Student: The target is a Roseovarius protein of the sarcosine oxidase gamma subunit family. Its site is a stretch of largely hydrophobic strands, bordered by loops and charged side chains.

Target sequence: MVELKPSTPTTRLLPVETAGVRMREAGFGPLTLVMPYRGRDEALAAALEAAHALDWPETGRMTGTTERGILWFGRAQALLIGLVPDDGLTAQAALVNQSDAWAVIEMQGDRAAEALARLTPVDLRPGVFGVGHTVRTEVGHMAASLTRSGESTYMVMVFRAFAHTAVHELGAALEGVAARHGR

Starting binder: SKEEKIIKLLDKLKKYMSEDEYDNFLYQLSNAKTPKEKVAFLDFYIDFYEDFGFDKDFIDILKQLKKELS

Folding the sequences together gives this model.
């Protein structure tokens, strides 16, 4: 019997829990890269607000939620999360479907930041990297987008091709945290 | 021809990527339907990797592919 639902980037690898941190693949729904055409930044922001009630994100920020939001995703570009973009946005921006292009790994738990600190140079202290903050960085030598989506919740995004490596590296970091605290 | 140049550039990119990476890149590129969308995706892809000090030749091939697809 063939499985009817599509496999995910981390199929059969997640969810797992180690050191009080649950690691799972996030179900973001649709992902769309949004890049305003030259001179259209203000018109795009207005169209986005009108169609979806979302504000264009400031640099390094997420607007909305991981279920329905928009994430800063590099210079003059953002990733729309959890909804199909209104066709009217195409007048102001290039829209590129990204829905199966990324592995999105949620880490939830009080020790998630400690595990991530083993793999990334980013200063993860709450006063520096708050809820709704996002950054492009290395995580385990992989180019990644790292977002703090809740007080003890982080989203690690890597290209789909790196899904298994990402799970392995994050898992190893969590085992290191477990060893340090369980002894 | 322009098509031949694009094919040669894609073949050059293969040398910098695993098979899975290349397949994912082609998938992402295929999701960009118009020339403007393809340029936008390649701008994103170049920007995403440039900050991490990736191979200059790899980045240059991506920039040339962007030029041919624009």
């Amino acid at each position: 019997m063939v499985e009817l639902k599509p496999s995910t980037p981390t199929t059969r690898l997640l969810p797992v829990e180690t050191a009080g941190v649950r690691m799972r693949e996030a179900g973001f729904g649709p992902l769309t890269l949004v890049m305003p055409y030259r001179g259209r930044d203000e018109a795009l922001a207005a169209a986005l607000e009108a169609a979806h009630a979302l504000d264009w994100p400031e640099t390094g920020r997420m607007t909305g939620t991981t279920e329905r939001g928009i994430l800063w995703f590099g210079r003059a570009q953002a990733l729309l999360i959890g909804l199909v973009p209104d066709d009217g946005l195409t007048a102001q921006a290039a829209l590129v479907n990204q829905s199966d292009a990324w592995a999105v790994i949620e880490m939830q738990g009080d020790r998630a930041a400690e595990a991530l600190a083993r793999l990334t140079p980013v200063d993860l202290r709450p006063g520096v990297f708050g809820v709704g903050h996002t950054v492009r960085t290395e995580v385990g030598h992989m180019a990644a987008s790292l977002t703090r989506s809740g007080e003890s919740t982080y989203m690690v995004m890597v290209f789909r091709a790196f899904a298994h490596t990402a799970v392995h590296e994050l898992g190893a970091a969590l085992e290191g945290v477990a060893a340090r605290h369980g002894r | 021809s322009k098509e031949e140049k694009i094919i040669k550039l894609l073949d050059k990119l293969k040398k910098y990527m695993s098979e899975d990476e290349y397949d994912n890149f082609l998938y992402q590129l295929s999701n960009a339907k118009t020339p403007k969308e393809k340029v936008a995706f390649l701008d994103f892809y170049i920007d995403f990797y440039e900050d991490f000090g990736f191979d200059k030749d790899f980045i240059d091939i991506l920039k040339q592919l962007k030029k041919e697809l624009s």

Tutor: All the structures and outcomes we discuss are computed, and none reflects a measured affinity. The binder meets the site mainly through its second and third helices. Replaced residues are always the binder's, and the partners they touch are the target's.

Student: Each variant is built on the best design so far and compared with it. What does F44Y+F48V do?

Tutor: In helix 3, F44 rests against target L33, F73, Q77, W102 and F159, and F48 against W102, R136, A143, A144 and F159. The predicted effect is strongly negative. No reliable bound arrangement emerges, so contacts cannot tell us why.

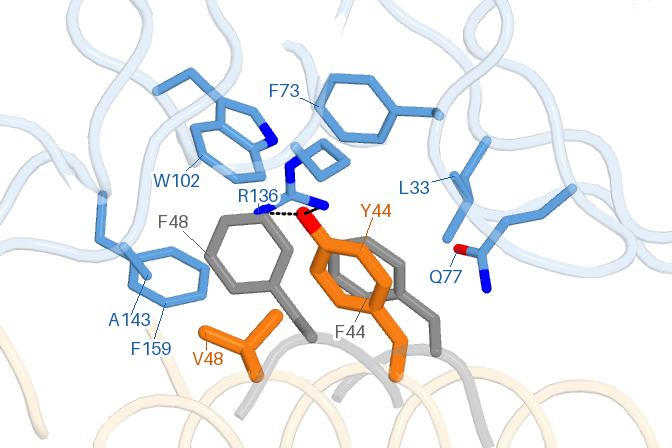
F44Y+F48V near target F73, W102 and F159, with old side chains gray, new ones orange and target residues blue. Only one of the repeated predictions is pictured each time, with dashes for its possible hydrogen bonds; the text counts only contacts that most of the models share.

Student: What about K36I+F44G+F52M?

Tutor: K36 touches target Y37, F44 fills the hydrophobic patch, and F52 meets T137, E138 and A143. This is predicted to be very damaging. I36 keeps Y37 and M52 loses A143, while G44 merely grazes Q77, probably leaving a cavity.

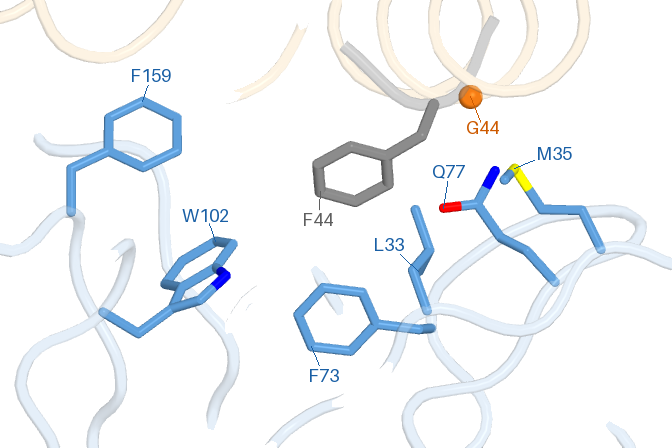
F44G among target L33, F73, W102 and F159.

Student: And Y27W+D43H+D51S?

Tutor: Y27, in helix 2, lies on target D100 and A101, D43 touches M35, and D51 forms a salt bridge with R136. The effect is predicted to be negative. W27 and H43 keep the same partners, but serine cannot pair charges with R136, which may explain the cost.

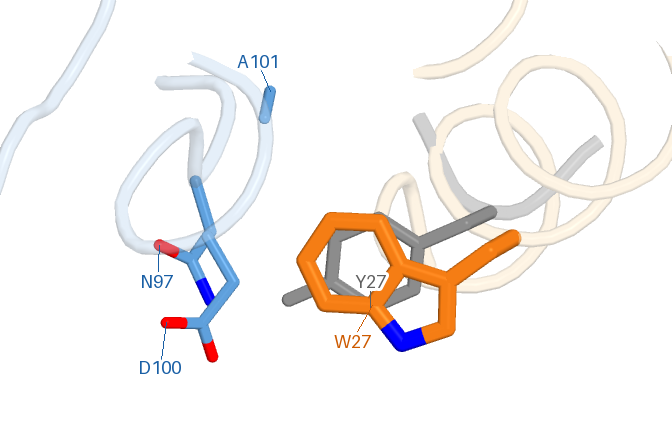
Y27W beside target N97, D100 and A101.

Student: How does Y45F+Y49F fare?

Tutor: Both tyrosines contact target F159. Removing their hydroxyls is predicted to be highly damaging. Both rings still reach F159, and although binder N31 loses its hydrogen bond to target N97, the local contacts offer no explanation.

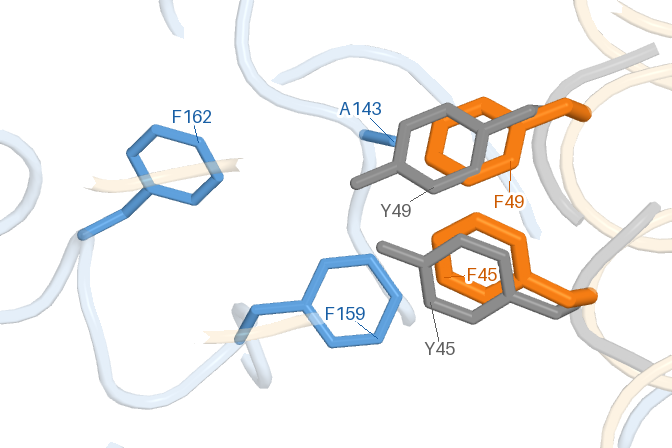
Y45F+Y49F near target A143, F159 and F162.

Student: What happens with A32S+F44L?

Tutor: A32, in a loop, touches target V96, and F44 occupies the hydrophobic patch. The predicted effect is sharply negative. S32 only brushes V96, and L44 keeps L33, F73 and W102 but misses Q77 and F159. Leucine may lack the reach.

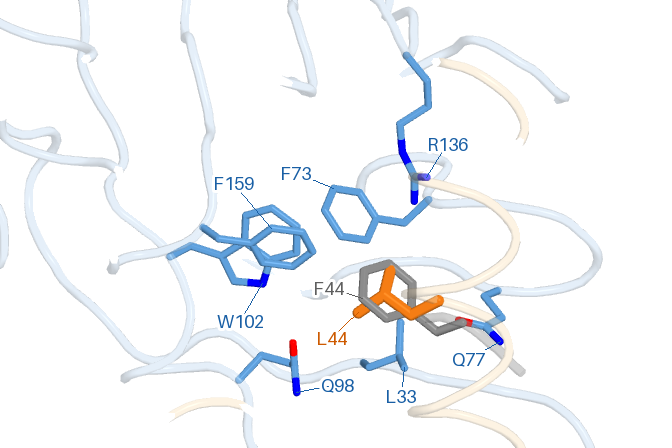
F44L among target L33, F73, W102 and F159.

Student: What of F48M+F52L?

Tutor: F48 sits among target W102, R136, A143, A144 and F159, with F52 on T137, E138 and A143. The pair is predicted to be advantageous and is carried forward. M48 contacts R136, A143 and F159, while L52 contacts R136, T137 and A143. Binder D47 also gains a hydrogen bond to the target R75 backbone. Slimmer hydrophobic side chains may let the helix settle better.

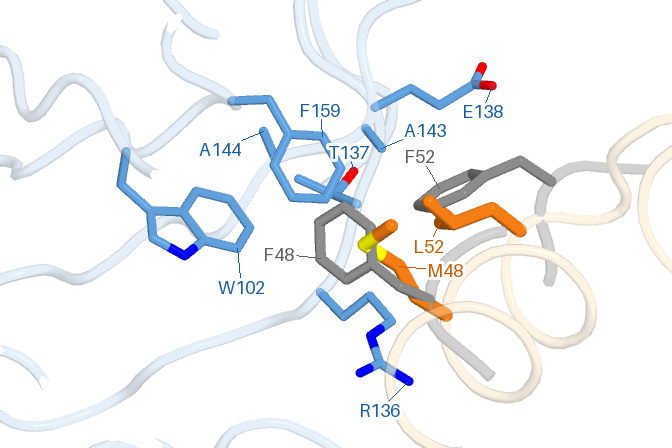
F48M+F52L beside target R136, T137, A143 and F159.

Student: And E19K+M48F?

Tutor: E19 has no lasting target contact, and M48 lies on R136, A143 and F159. The predicted effect is strongly negative. K19 stays free and F48 regains W102 and A144, but binder D47 loses a salt bridge to target R75. The ring may make its extra contacts at its neighbours' expense.

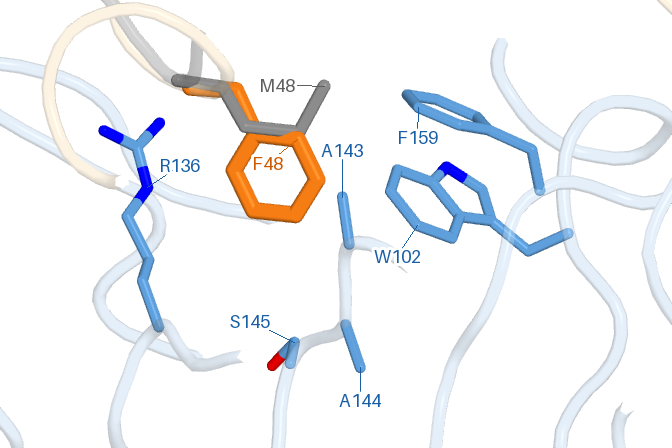
M48F near target W102, R136, A144 and F159.

Student: What does E37Q+D43Y do?

Tutor: E37 only skims target L95 and V96, and D43 rests on M35. The predicted effect is positive, so both join the best design so far. Q37 hydrogen-bonds to the L95 backbone and leans on V96, while Y43 covers M35 and Q77. An amide can donate a hydrogen bond where a carboxylate cannot, and a ring plausibly suits methionine better than a charge does. Either could be responsible.

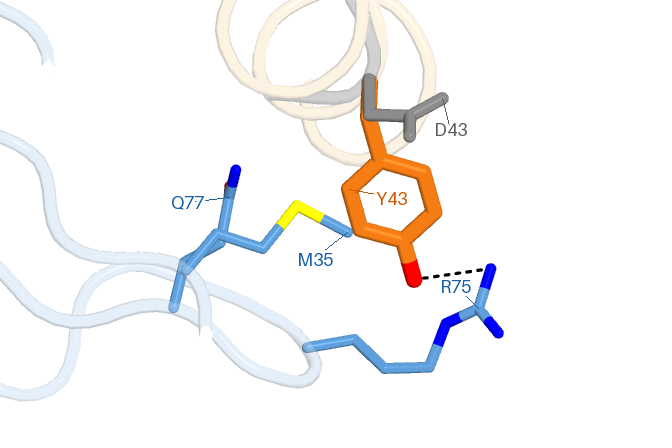
D43Y beside target M35, R75 and Q77.

Student: How about L26I+Q64E?

Tutor: Neither L26 in helix 2 nor Q64 in helix 4 steadily touches the target. The replacements are predicted to be tolerated, with essentially no change, and are not kept. The new residues also stay off the interface, which is probably why.

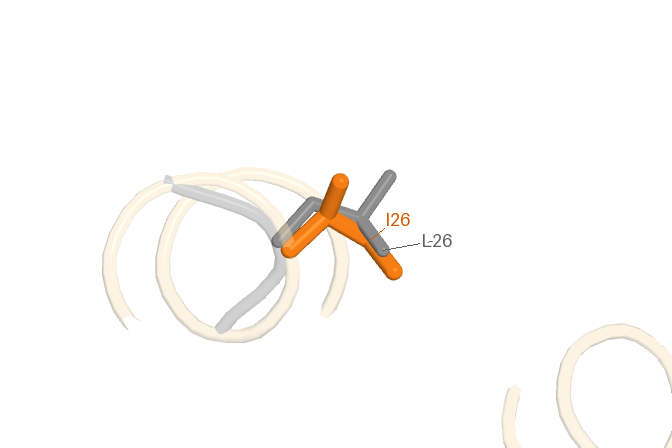
L26I, with no target residue near enough to draw.

Student: And A40K+D47N?

Tutor: A40 touches target M35, and its backbone hydrogen-bonds to Q77. D47 forms salt bridges with R75 and R136. This variant is predicted to be damaging. K40 keeps M35 and reaches A94 and the P36 backbone, and N47 hydrogen-bonds to R75, but these probably cannot repay the lost charge pairing.

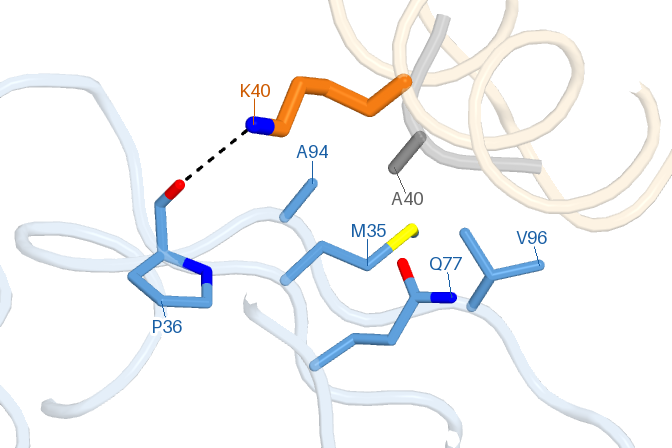
A40K near target M35, P36, Q77 and A94.

Student: What comes of Y43G+M48D?

Tutor: Y43 covers target M35 and Q77, and M48 meets R136, A143 and F159. A large negative effect is predicted. G43 makes no steady contact, and D48 forms a salt bridge with R136 but leaves A143 and F159. The lost packing likely outweighs the new bridge.

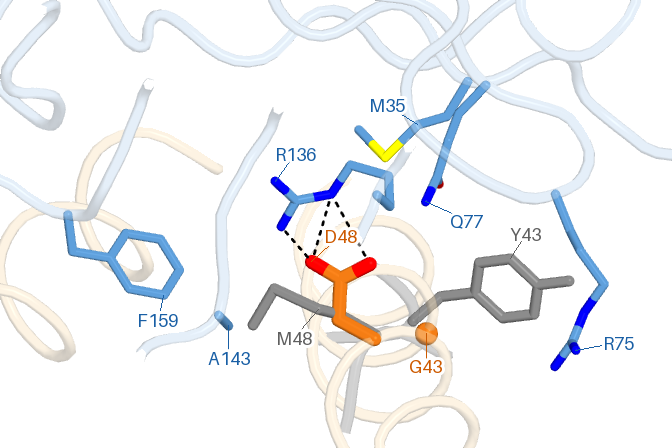
Y43G+M48D near target M35, Q77, R136 and F159.

Student: What about A32N+M48F?

Tutor: A32 now hardly reaches target V96, while M48 holds R136, A143 and F159. The combination is predicted to be very damaging. N32 just brushes V96 and N97. F48 adds W102 and A144, but binder Q37 loses its hold on target L95 and V96. This again suggests a ring fits poorly at 48, though neither variant isolates it.

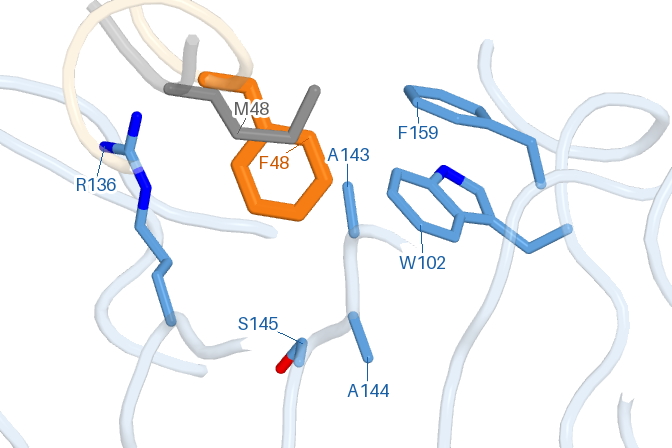
M48F beside target W102, R136, A143 and F159.

Student: And K36Y+Y45D?

Tutor: K36 lies against target Y37, and Y45 against F159. The predicted effect is severely negative. The binder cannot be placed with confidence, so a penalty for putting charge beside F159 is only a guess.

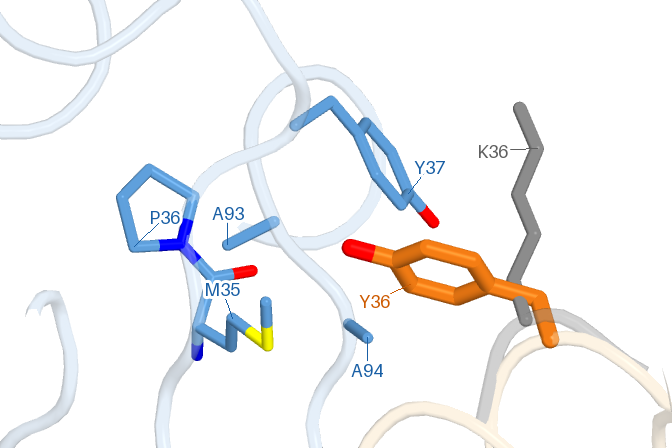
K36Y near target M35, P36 and Y37, with the variant laid onto the earlier design's pose.

Student: How does Q28R+F44A fare?

Tutor: Q28 touches target A101, and F44 spans the patch from L33 to F159. It is predicted to be highly damaging. There is no trustworthy pose to inspect, but alanine is presumably too small for that patch.

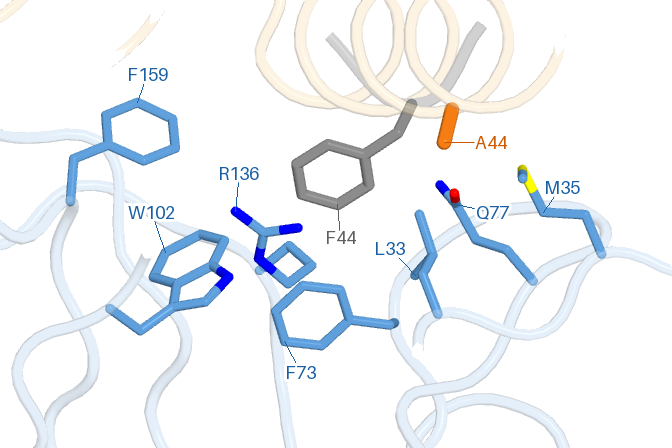
F44A among target L33, F73, W102 and F159.

Student: What does E21D+F41L+F44M do?

Tutor: E21 contacts target A161 and F162, F41 grazes L33, V96 and Q98, and F44 fills the same patch. Together the replacements are predicted to be advantageous, and all are kept. D21 retains F162, L41 remains marginal, and M44 touches L33, F73, W102 and F159. Binder D20 picks up target A161, and binder N24 hydrogen-bonds to the target A101 backbone. Flexible methionine may span the patch better than branched leucine, though the credit cannot be divided.

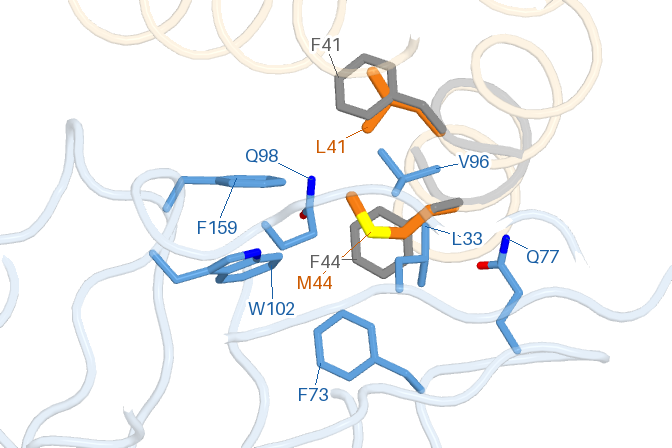
F41L+F44M near target L33, F73, Q98, W102 and F159.

Student: And L41F+D47Y?

Tutor: L41 lightly touches target L33 and Q98, while D47 bridges R75 and R136. The predicted effect is negative. F41 finds no steady partner, Y47 lies on Q77 and R136, and the binder shifts, with helix 2 reaching target H164 and T165. Losing the salt bridges may remove an anchor.

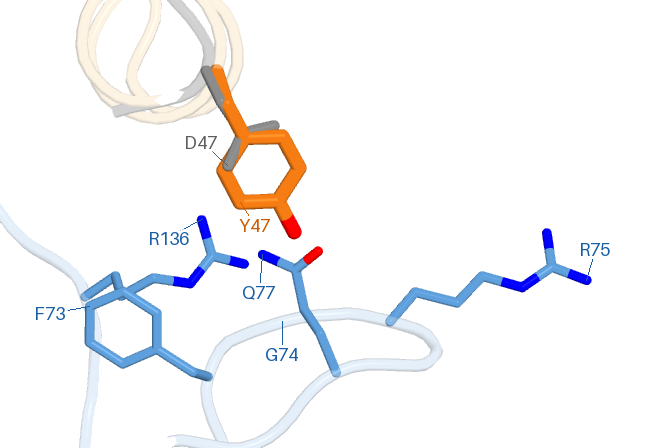
D47Y near target R75, Q77 and R136, with the old binder laid onto the new pose.

Student: What about A40H+M48I+F54Y?

Tutor: A40 meets target M35 and Q77, M48 meets R136, A143 and F159, and the loop residue F54 skims E138 and A143. This is predicted to be very damaging. H40 touches M35 and A94 without the Q77 bond, and Y54 hydrogen-bonds to E138 and the A143 backbone. I48 touches W102 and R136 but loses A143 and F159, so its branched shape may fit poorly.

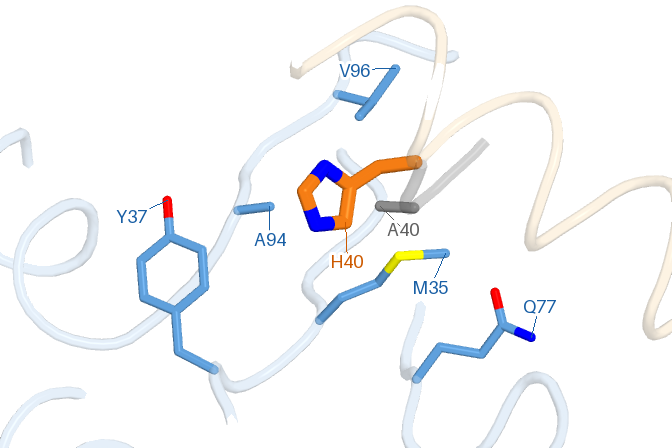
A40H beside target M35, Q77 and A94.

Student: Which design is best overall?

Tutor: The one carrying E21D+E37Q+F41L+D43Y+F44M+F48M+F52L. Against the start, the predicted effect is strongly positive, and the interface is modelled with confidence.

Final binder: SKEEKIIKLLDKLKKYMSEDDYDNFLYQLSNAKTPKQKVALLYMYIDMYEDLGFDKDFIDILKQLKKELS

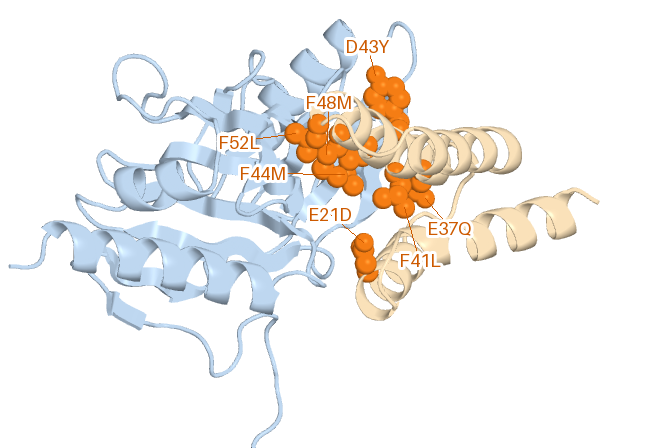
The whole final complex, with the target pale blue, the binder pale orange and side chains that differ from the start as orange spheres.

Student: So what does this target want from a binder?

Tutor: Since the replacements came in groups, preferences at single positions are inferences. The predictions favor a hydrophobic face on helix 3: methionine at 44 against target L33, F73, W102 and F159, with methionine at 48 and leucine at 52 beside R136 and A143. Around it they favor aspartate at 47 for target R75 and R136, aspartate at 51 near R136, tyrosine at 43 over M35, tyrosine at 45 by F159, a small residue at 40, and glutamine at 37 for the L95 backbone. Helix 2 adds hydrogen bonds through binder N24, Y27 and Q28.

They disfavor tiny residues, leucine or tyrosine at 44, and aromatic, beta-branched or acidic residues at 48. They also argue against giving up the charge at 47 or removing the hydroxyls at 45 and 49 together.